Antibody mutants against an Alphaproteobacteria lipoprotein

The target is a lipoprotein from Alphaproteobacteria, or possibly one domain of it: MADAASAAGAQMPEAGDEAPFDPKYQGIETRLLDGDLVSFNVRMRGARTGEDVSRYAECAAAQYTLIRGYGFARHVRTKVAETGGLWQADAVYTISESLPKGFKTIDAEVTTAACVESGIPTV

The starting antibody Fv, with its heavy chain (HC) and light chain (LC) each numbered sequentially, is: VH: QVQLVQSGAEVKKPGASVKVSCKASGYTFLVYFIEWVRQAPRQGLEWMGEISISLGITRLNQKFKDRVTMTRDTSTSTVYMELSSLRSEDTAVYYCARDSVGIRAAYWGQGTLVTVSS VL: DIVMTQTPLSLSVTPGQPASISCRSSQSVVDEFGVTQLYWYLHKPGQPPQLLIYEMSNRFSGVPDRFSGSGSGTDFTLKISRVEAEDVGVYYCMQADELPATFGGGTKVEIK

In silico complex, binder last:
Amino acid sequence: MADAASAAGAQMPEAGDEAPFDPKYQGIETRLLDGDLVSFNVRMRGARTGEDVSRYAECAAAQYTLIRGYGFARHVRTKVAETGGLWQADAVYTISESLPKGFKTIDAEVTTAACVESGIPTV
Amino acid sequence: QVQLVQSGAEVKKPGASVKVSCKASGYTFLVYFIEWVRQAPRQGLEWMGEISISLGITRLNQKFKDRVTMTRDTSTSTVYMELSSLRSEDTAVYYCARDSVGIRAAYWGQGTLVTVSS
Amino acid sequence: DIVMTQTPLSLSVTPGQPASISCRSSQSVVDEFGVTQLYWYLHKPGQPPQLLIYEMSNRFSGVPDRFSGSGSGTDFTLKISRVEAEDVGVYYCMQADELPATFGGGTKVEIK
């Protein structure tokens, strides 16, 4: 799919795309950047859209936040790419001891729990 | 599949209050923020505020500061927006929207028409 | 508040032809991390708004590749390489750099 998968409900749905979702998560690379910034590079196959791989990166960020002894993180950006069925996300979050200001704060404990329940690896 | 289903249309008199509900499904409710946006007739979109579901913390457009309250009920996966001291210019379609991973207002409810007339 | 100004107010486009919509902000919408917090939404008749582009140039899931966004700190463009009948509606830009988030006034796109 050029082929960005059409999200059901947000775009023209394609009849017949009812195969069970069967993601294959293929690893997390974590890199500390300047300041409080952390980069998460994740790879997966079987994503339905870029949102699946972005969620994988969010799960990595949530668990990393907890490992660092923090409760919250703020999303900075995520870039998604797909080549030959391999989906990659490069996500950047700020991880700090204090509650971040601005939009898009994640609660690391709640997010990690949701990731585990959904079967998404966090390490 | 993410769905946001809003309560039905309402007709109110000036000075009254309205409470619009937004029931979420298809995802873990606590994880993502919900934003509220409205559109008055023949006007553009106007951001009203957002709520962190897990924290219960809100950030509101200062224009509405003392008139808008946003709450959530985690047991029913429902967010509420209450607008008080209604005026005729509050006639609008009110939308709830869920953020996605790092993306603002990615999934939208169907909208709730609130009509304020004497 | 950051004022978002869209031009034109409306476009009438022959099917299959390109369209271009401009959005200008009253100040930079680049956040403290260097990310341009500029979004594009399409509001089709009878439907809620739908997200097309986030962070200036990224297409949201399921958005056709005929949609593209570009720009710089205060001057942004949404392009539709070949307009189709399903693209009819009002297009809005939005900044999410500074509270409150603010929308442009909208650009109505119609088919000739």

Nothing here comes from a binding experiment: the structures and outcomes are all a model's predictions.

1. We begin in CDR-H3 with HC Y107F, and the model finds this mutant about as likely to bind as the start. HC Tyr107 lies against target Glu51 and forms a hydrogen bond with it. Phenylalanine keeps the ring but has no hydroxyl, and it only grazes that glutamate. The hydrogen bond seems to add little, perhaps because water can satisfy the carboxylate just as well. The start remains the running best.

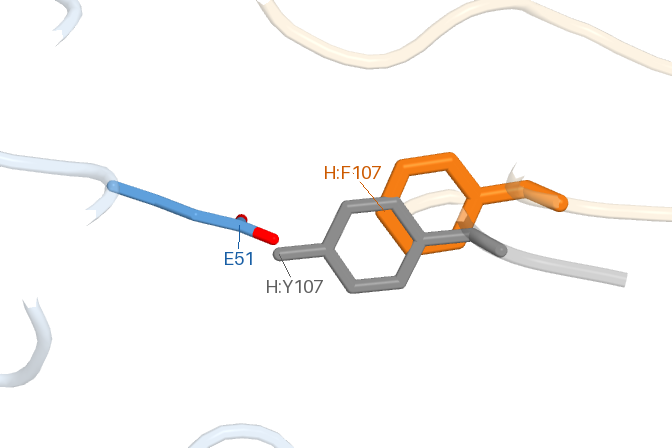
HC Y107F is shown beside target Glu51, with the old side chain in gray, the new one in orange and the target in blue. The close-ups each come from a single predicted structure, whose polar contacts are dashed; only those that persist from model to model count as bonds in the text.

2. The mutation LC E55K reverses a charge in CDR-L2 and, by the model, makes the antibody far less likely to bind. LC Glu55 has only marginal contact with target His75 and Val76, yet with lysine there the antibody cannot be placed reliably on the target. Such light contacts do not explain so large an effect. One plausible cause is charge repulsion, since this part of the target includes the basic Arg77.

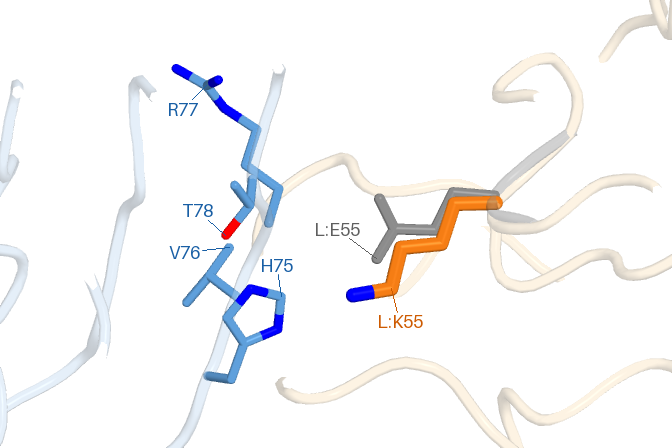
LC E55K is laid onto the earlier design's pose, near target His75, Val76, Arg77 and Thr78.

3. Back in CDR-H3, HC I103Q gives a mutant that is predicted to be less likely to bind. HC Ile103 just brushes target Lys104, and the glutamine version has no dependable pose from which to read new contacts. A branched, hydrophobic side chain may support the loop in a way that a flexible, polar one cannot, but the contacts do not settle the matter.

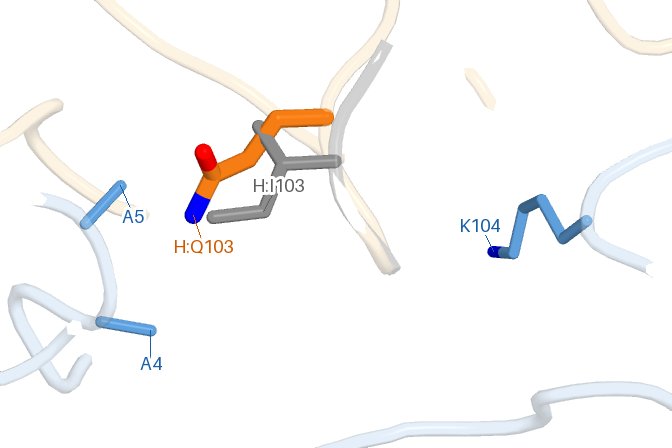
HC I103Q appears with target Ala4, Ala5 and Lys104.

4. With LC E98S, in CDR-L3, the modelled likelihood of binding is essentially unchanged. LC Glu98 has no consistent partner on the target, and the serine makes only glancing contact with target Phe103. Elsewhere, LC Phe60 comes to rest against target Glu51, with no evident benefit. This negative charge appears dispensable, and we stay with the starting design.

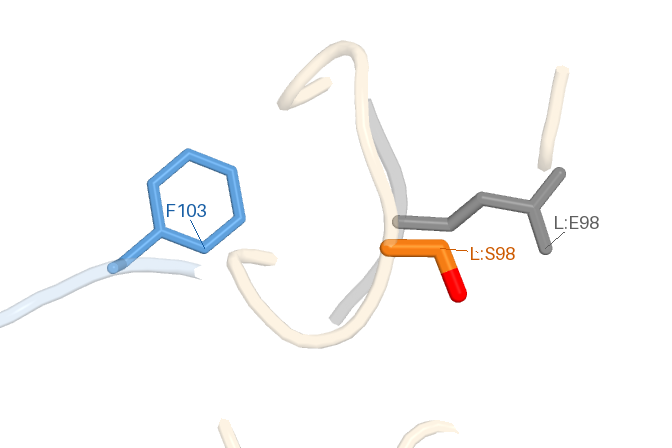
LC E98S is shown next to target Phe103.

5. Now take HC E50D in CDR-H2, which the model considers far less likely to bind. HC Glu50 sits against the ring of target Phe103, whereas the aspartate mutant yields no trustworthy arrangement of the complex. Notice that the charge is the same and the side chain is just one methylene shorter. That points to reach or geometry: glutamate may be needed to meet the ring or to hold neighbouring antibody side chains around it.

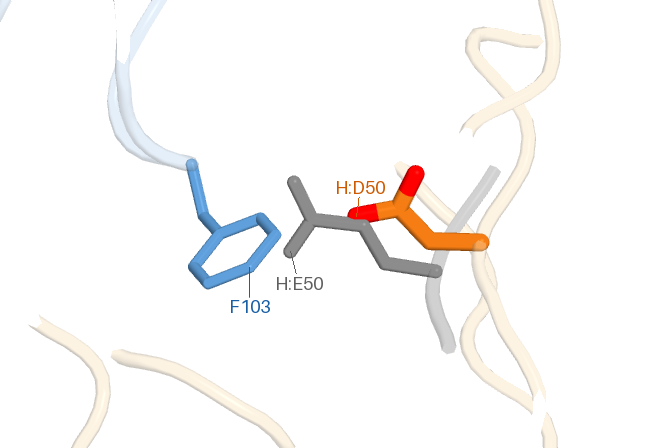
This close-up shows HC E50D and target Phe103.

6. We return to CDR-L2 for LC E55Q, and this mutant is less likely to bind, by the model. Glutamine has nearly the shape of the glutamate that skims target His75 and Val76, but the predicted pose again becomes uncertain. Put the two mutations at this position together: removing the negative charge hurts, and reversing it hurts more. That order suggests LC Glu55 is responding to positive charge on the target.

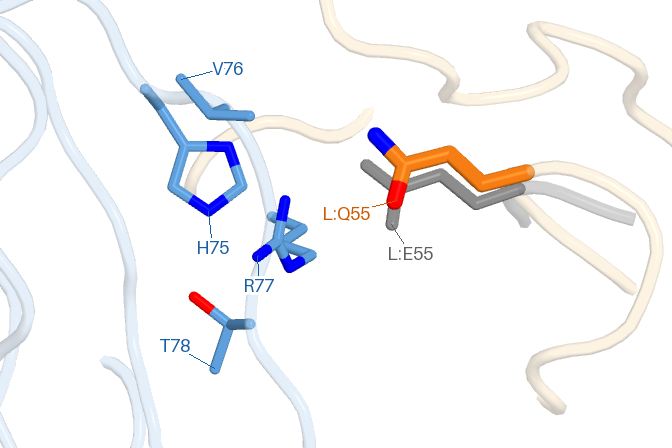
LC E55Q is drawn with target His75, Val76, Arg77 and Thr78.

7. HC S100G removes a side chain from CDR-H3, and the prediction is an antibody far more likely to bind. HC Ser100 forms a hydrogen bond with target Glu51, which glycine hardly reaches. In exchange, the neighbouring HC Val101 settles against that glutamate and bonds to it through its backbone, and LC Phe60 gains contact with it too. Glycine's small size and backbone freedom probably let the loop fit more closely around target Glu51. This mutant becomes the running best.

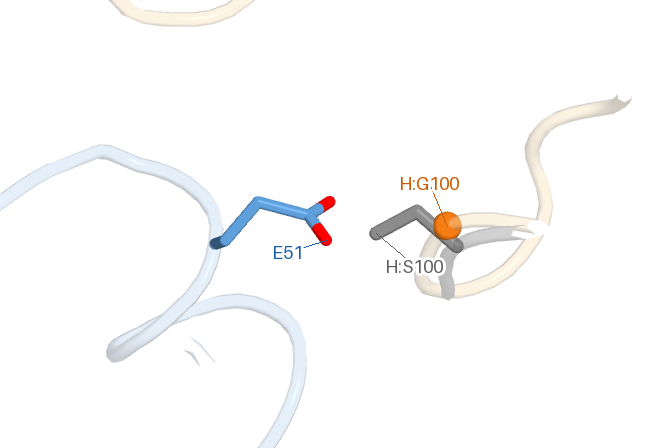
HC S100G is shown alongside target Glu51.

8. On that new background, HC Y32F in CDR-H1 is computed to be less likely to bind. HC Tyr32 makes a hydrogen bond to target Glu58, while phenylalanine, lacking the hydroxyl, merely brushes target Glu51 and Arg55. The pose shifts, and the backbone of HC Gly102 gains a hydrogen bond to target Lys104. However, HC Thr28 parts from target Ala114, HC Val31 leaves target Val110, and HC Ser54 loses its hydrogen bond to target Asp107. The hydroxyl may help position the heavy chain as a whole, and the tyrosine stays.

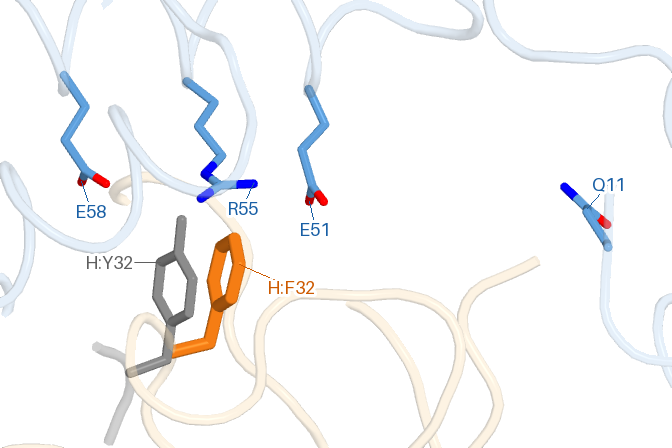
HC Y32F appears among target Gln11, Glu51, Arg55 and Glu58.

9. In CDR-L1, LC F33M leaves the antibody far less likely to bind, according to the model. The ring of LC Phe33 covers a patch of target strands formed by Leu37, Arg74, Val76 and Thr94. Methionine retains only target Leu37 and Val76. The pose moves, and a new backbone hydrogen bond from HC Gly102 to target Lys104 does not make up the difference. Both side chains are hydrophobic, so the patch seems to favor the broad, rigid face of a ring over a slender chain.

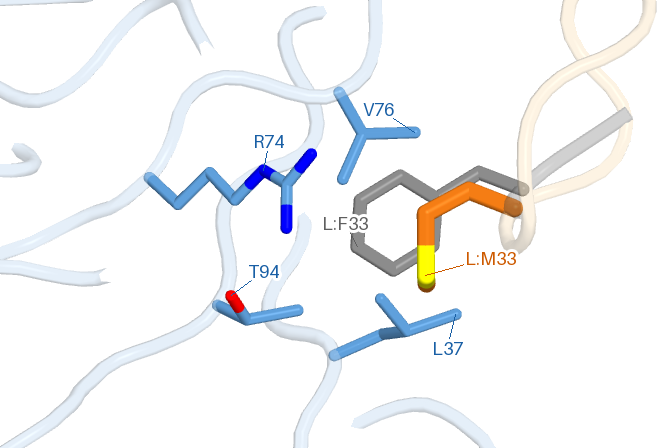
LC F33M is shown with target Leu37, Arg74, Val76 and Thr94.

10. For HC G26Q, at the start of CDR-H1, the model says binding is less likely. Neither residue holds a steady contact with the target, so the effect is presumably indirect. The antibody sits differently: HC Leu55 gains contact with target Asp107, but HC Ser54 loses both its packing and its hydrogen bond there, and HC Thr28 comes away from target Ala114. Glycine can adopt backbone angles that strain other residues, and the loop may rely on that here.

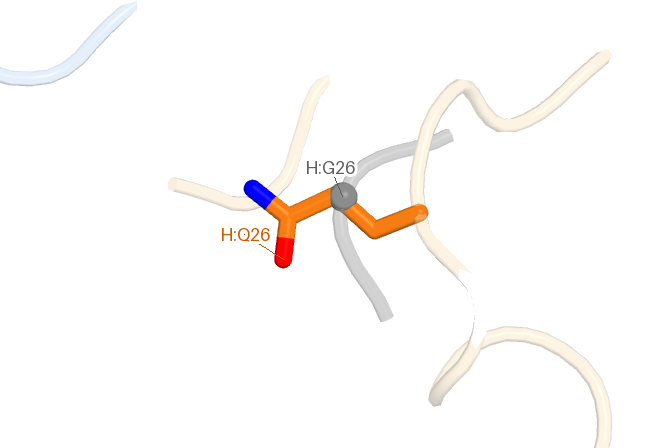
HC G26Q is shown with the old binder laid onto the new pose, and no target residue is near enough to draw.

11. The CDR-H3 mutation HC R104V makes binding more likely, by the model. HC Arg104 rests against target Phe103, and valine keeps that contact while also meeting target Lys104. LC Ala96 and LC Ala101 close in on target Phe103 as well. There are losses, as HC Val31 lets go of target Val110, and HC Val101 gives up its packing and backbone hydrogen bond with target Glu51. A compact, neutral side chain probably makes a snugger pocket for the target's ring and avoids putting positive charge beside its lysine. The running best now carries HC S100G and HC R104V.

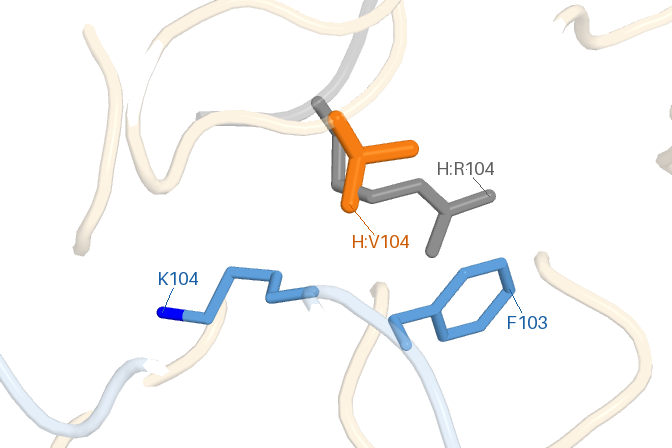
HC R104V is drawn beside target Phe103 and Lys104.

12. Moving to CDR-H2, HC L55R is predicted to be neither more nor less likely to bind. HC Leu55 nestles against target Phe72 and Leu99. Arginine keeps the contact with the phenylalanine, drops the one with the leucine and forms a salt bridge with target Asp107. This looks like an even trade of hydrophobic contact for a charge pair, and the mutation is not carried forward.

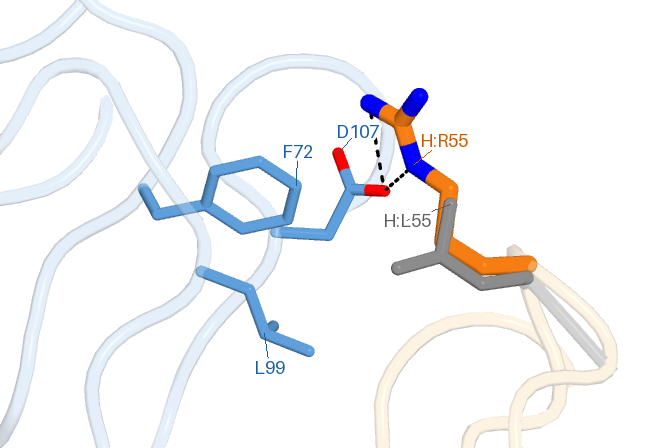
HC L55R appears with target Phe72, Leu99 and Asp107.

13. At the same position, HC L55P is far less likely to bind in the model. Proline loses the contacts with target Phe72 and Leu99 and only skims target Asp107. The damage extends to CDR-H1, where HC Leu30 separates from target Val110, HC Val31 separates from target Thr111, and HC Tyr32 loses its hydrogen bond to target Glu58. Leucine and arginine both have the length to reach target Phe72. Proline is probably too short, and its constrained backbone may also distort the loop.

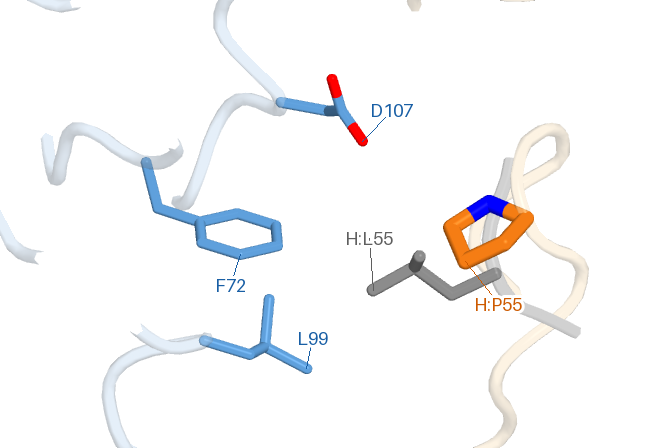
This view shows HC L55P with target Phe72, Leu99 and Asp107.

14. With HC V31Q in CDR-H1, the model finds the antibody less likely to bind. HC Val31 leans on target Thr111, and glutamine preserves that contact while adding a hydrogen bond to target Glu58. But look at the neighbours: HC Leu30 and HC Ser54 both lose contact with target Val110. The longer polar side chain seems to gain its bond at the expense of a close fit along this target helix, so the valine remains.

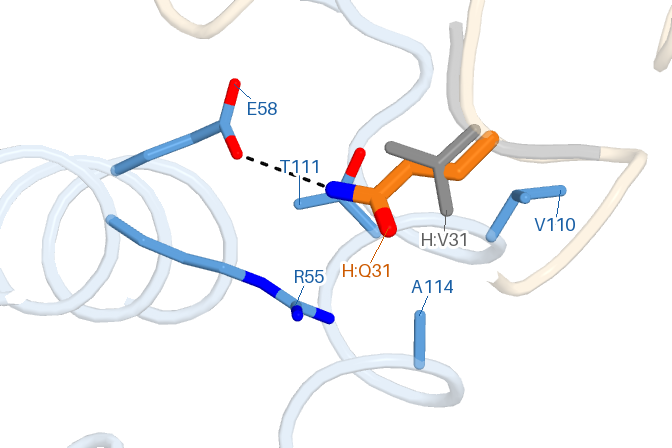
HC V31Q is shown among target Arg55, Glu58, Val110, Thr111 and Ala114.

15. HC F33W enlarges a ring in CDR-H1, and this mutant is more likely to bind, by the model. HC Phe33 makes only faint contact with target Thr105. Tryptophan reaches target Leu99 and forms a hydrogen bond with the backbone of target Thr105. Its indole offers both more hydrophobic surface and an NH donor that phenylalanine lacks, and either or both could account for the gain. The mutation joins HC S100G and HC R104V in the running best.

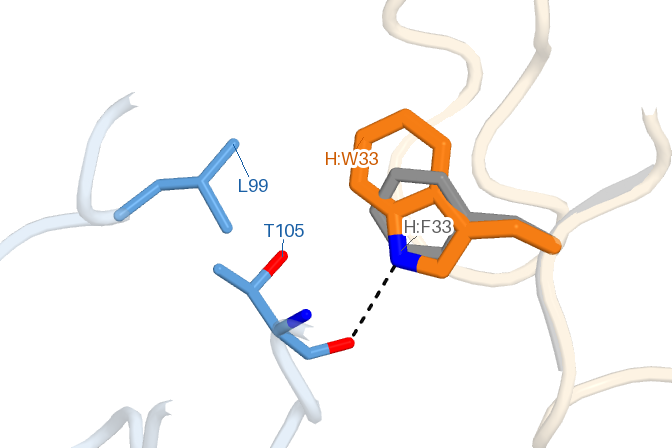
HC F33W is drawn with target Leu99 and Thr105.

16. HC V101I, in CDR-H3, leaves the predicted likelihood of binding about where it is. In the running best, HC Val101 lies along target Ser54, Arg55 and Glu58, and again has its backbone hydrogen bond to target Glu51. Isoleucine covers the same stretch of helix without that bond. The hydrogen bond from HC Tyr32 to target Glu58 also goes, as does the contact between LC Ser61 and target Thr49. The contacts do not explain why these losses are tolerated, and they caution us against blaming the HC Y32F result on its hydrogen bond alone. The running best keeps valine.

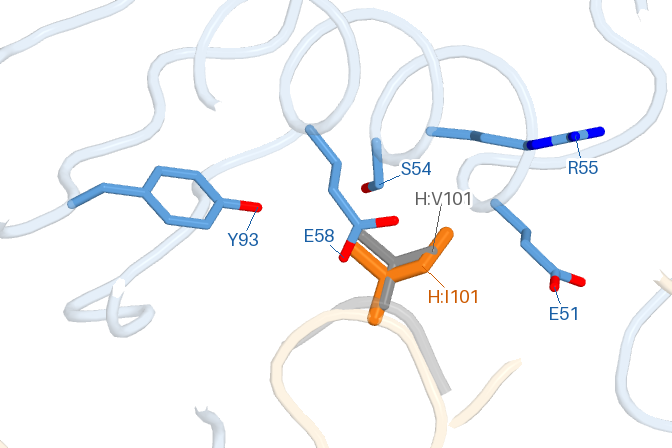
HC V101I appears with target Glu51, Ser54, Arg55, Glu58 and Tyr93.

The best design overall combines HC S100G, HC R104V and HC F33W. By the model, it has a confidently placed interface and is far more likely to bind than the start. Its sequence is: VH: QVQLVQSGAEVKKPGASVKVSCKASGYTFLVYWIEWVRQAPRQGLEWMGEISISLGITRLNQKFKDRVTMTRDTSTSTVYMELSSLRSEDTAVYYCARDGVGIVAAYWGQGTLVTVSS VL: DIVMTQTPLSLSVTPGQPASISCRSSQSVVDEFGVTQLYWYLHKPGQPPQLLIYEMSNRFSGVPDRFSGSGSGTDFTLKISRVEAEDVGVYYCMQADELPATFGGGTKVEIK

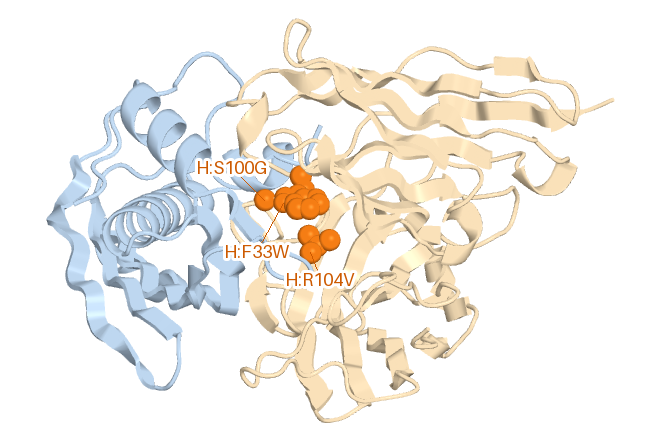
The whole final complex is shown with the target in pale blue, the binder in pale orange and the side chains that differ from the start as orange spheres.

So what does this target want from a binder? Along its helix from Glu51 to Glu58, the predictions favor a close-fitting CDR-H3, with HC Gly100 apparently making room and either valine or isoleucine at HC position 101. They also prefer tyrosine to phenylalanine at HC position 32. Around target Phe103, they favor the compact, neutral HC Val104 and the full length of HC Glu50, in a pocket completed by HC Trp47, LC Ala96, LC Leu99 and LC Ala101. They favor a negative charge at LC Glu55, which in the final complex forms a salt bridge with target Lys104.

The predictions also favor broad aromatic side chains, with LC Phe33 over target Leu37, Val76 and Thr94, and HC Trp33 at target Leu99 and Thr105. HC position 55 does about equally well with leucine or arginine, both of which reach target Phe72. The hydroxyl of HC Tyr107 and the charge of LC Glu98 appear optional.

What the predictions advise against is neutralizing or reversing LC Glu55, shortening HC Glu50, exchanging the ring of LC Phe33 for methionine, placing proline at HC position 55, and putting glutamine in place of HC Gly26, HC Val31 or HC Ile103. Overall, they favor loop fit, close packing and well-placed charge over simply adding hydrogen bonds.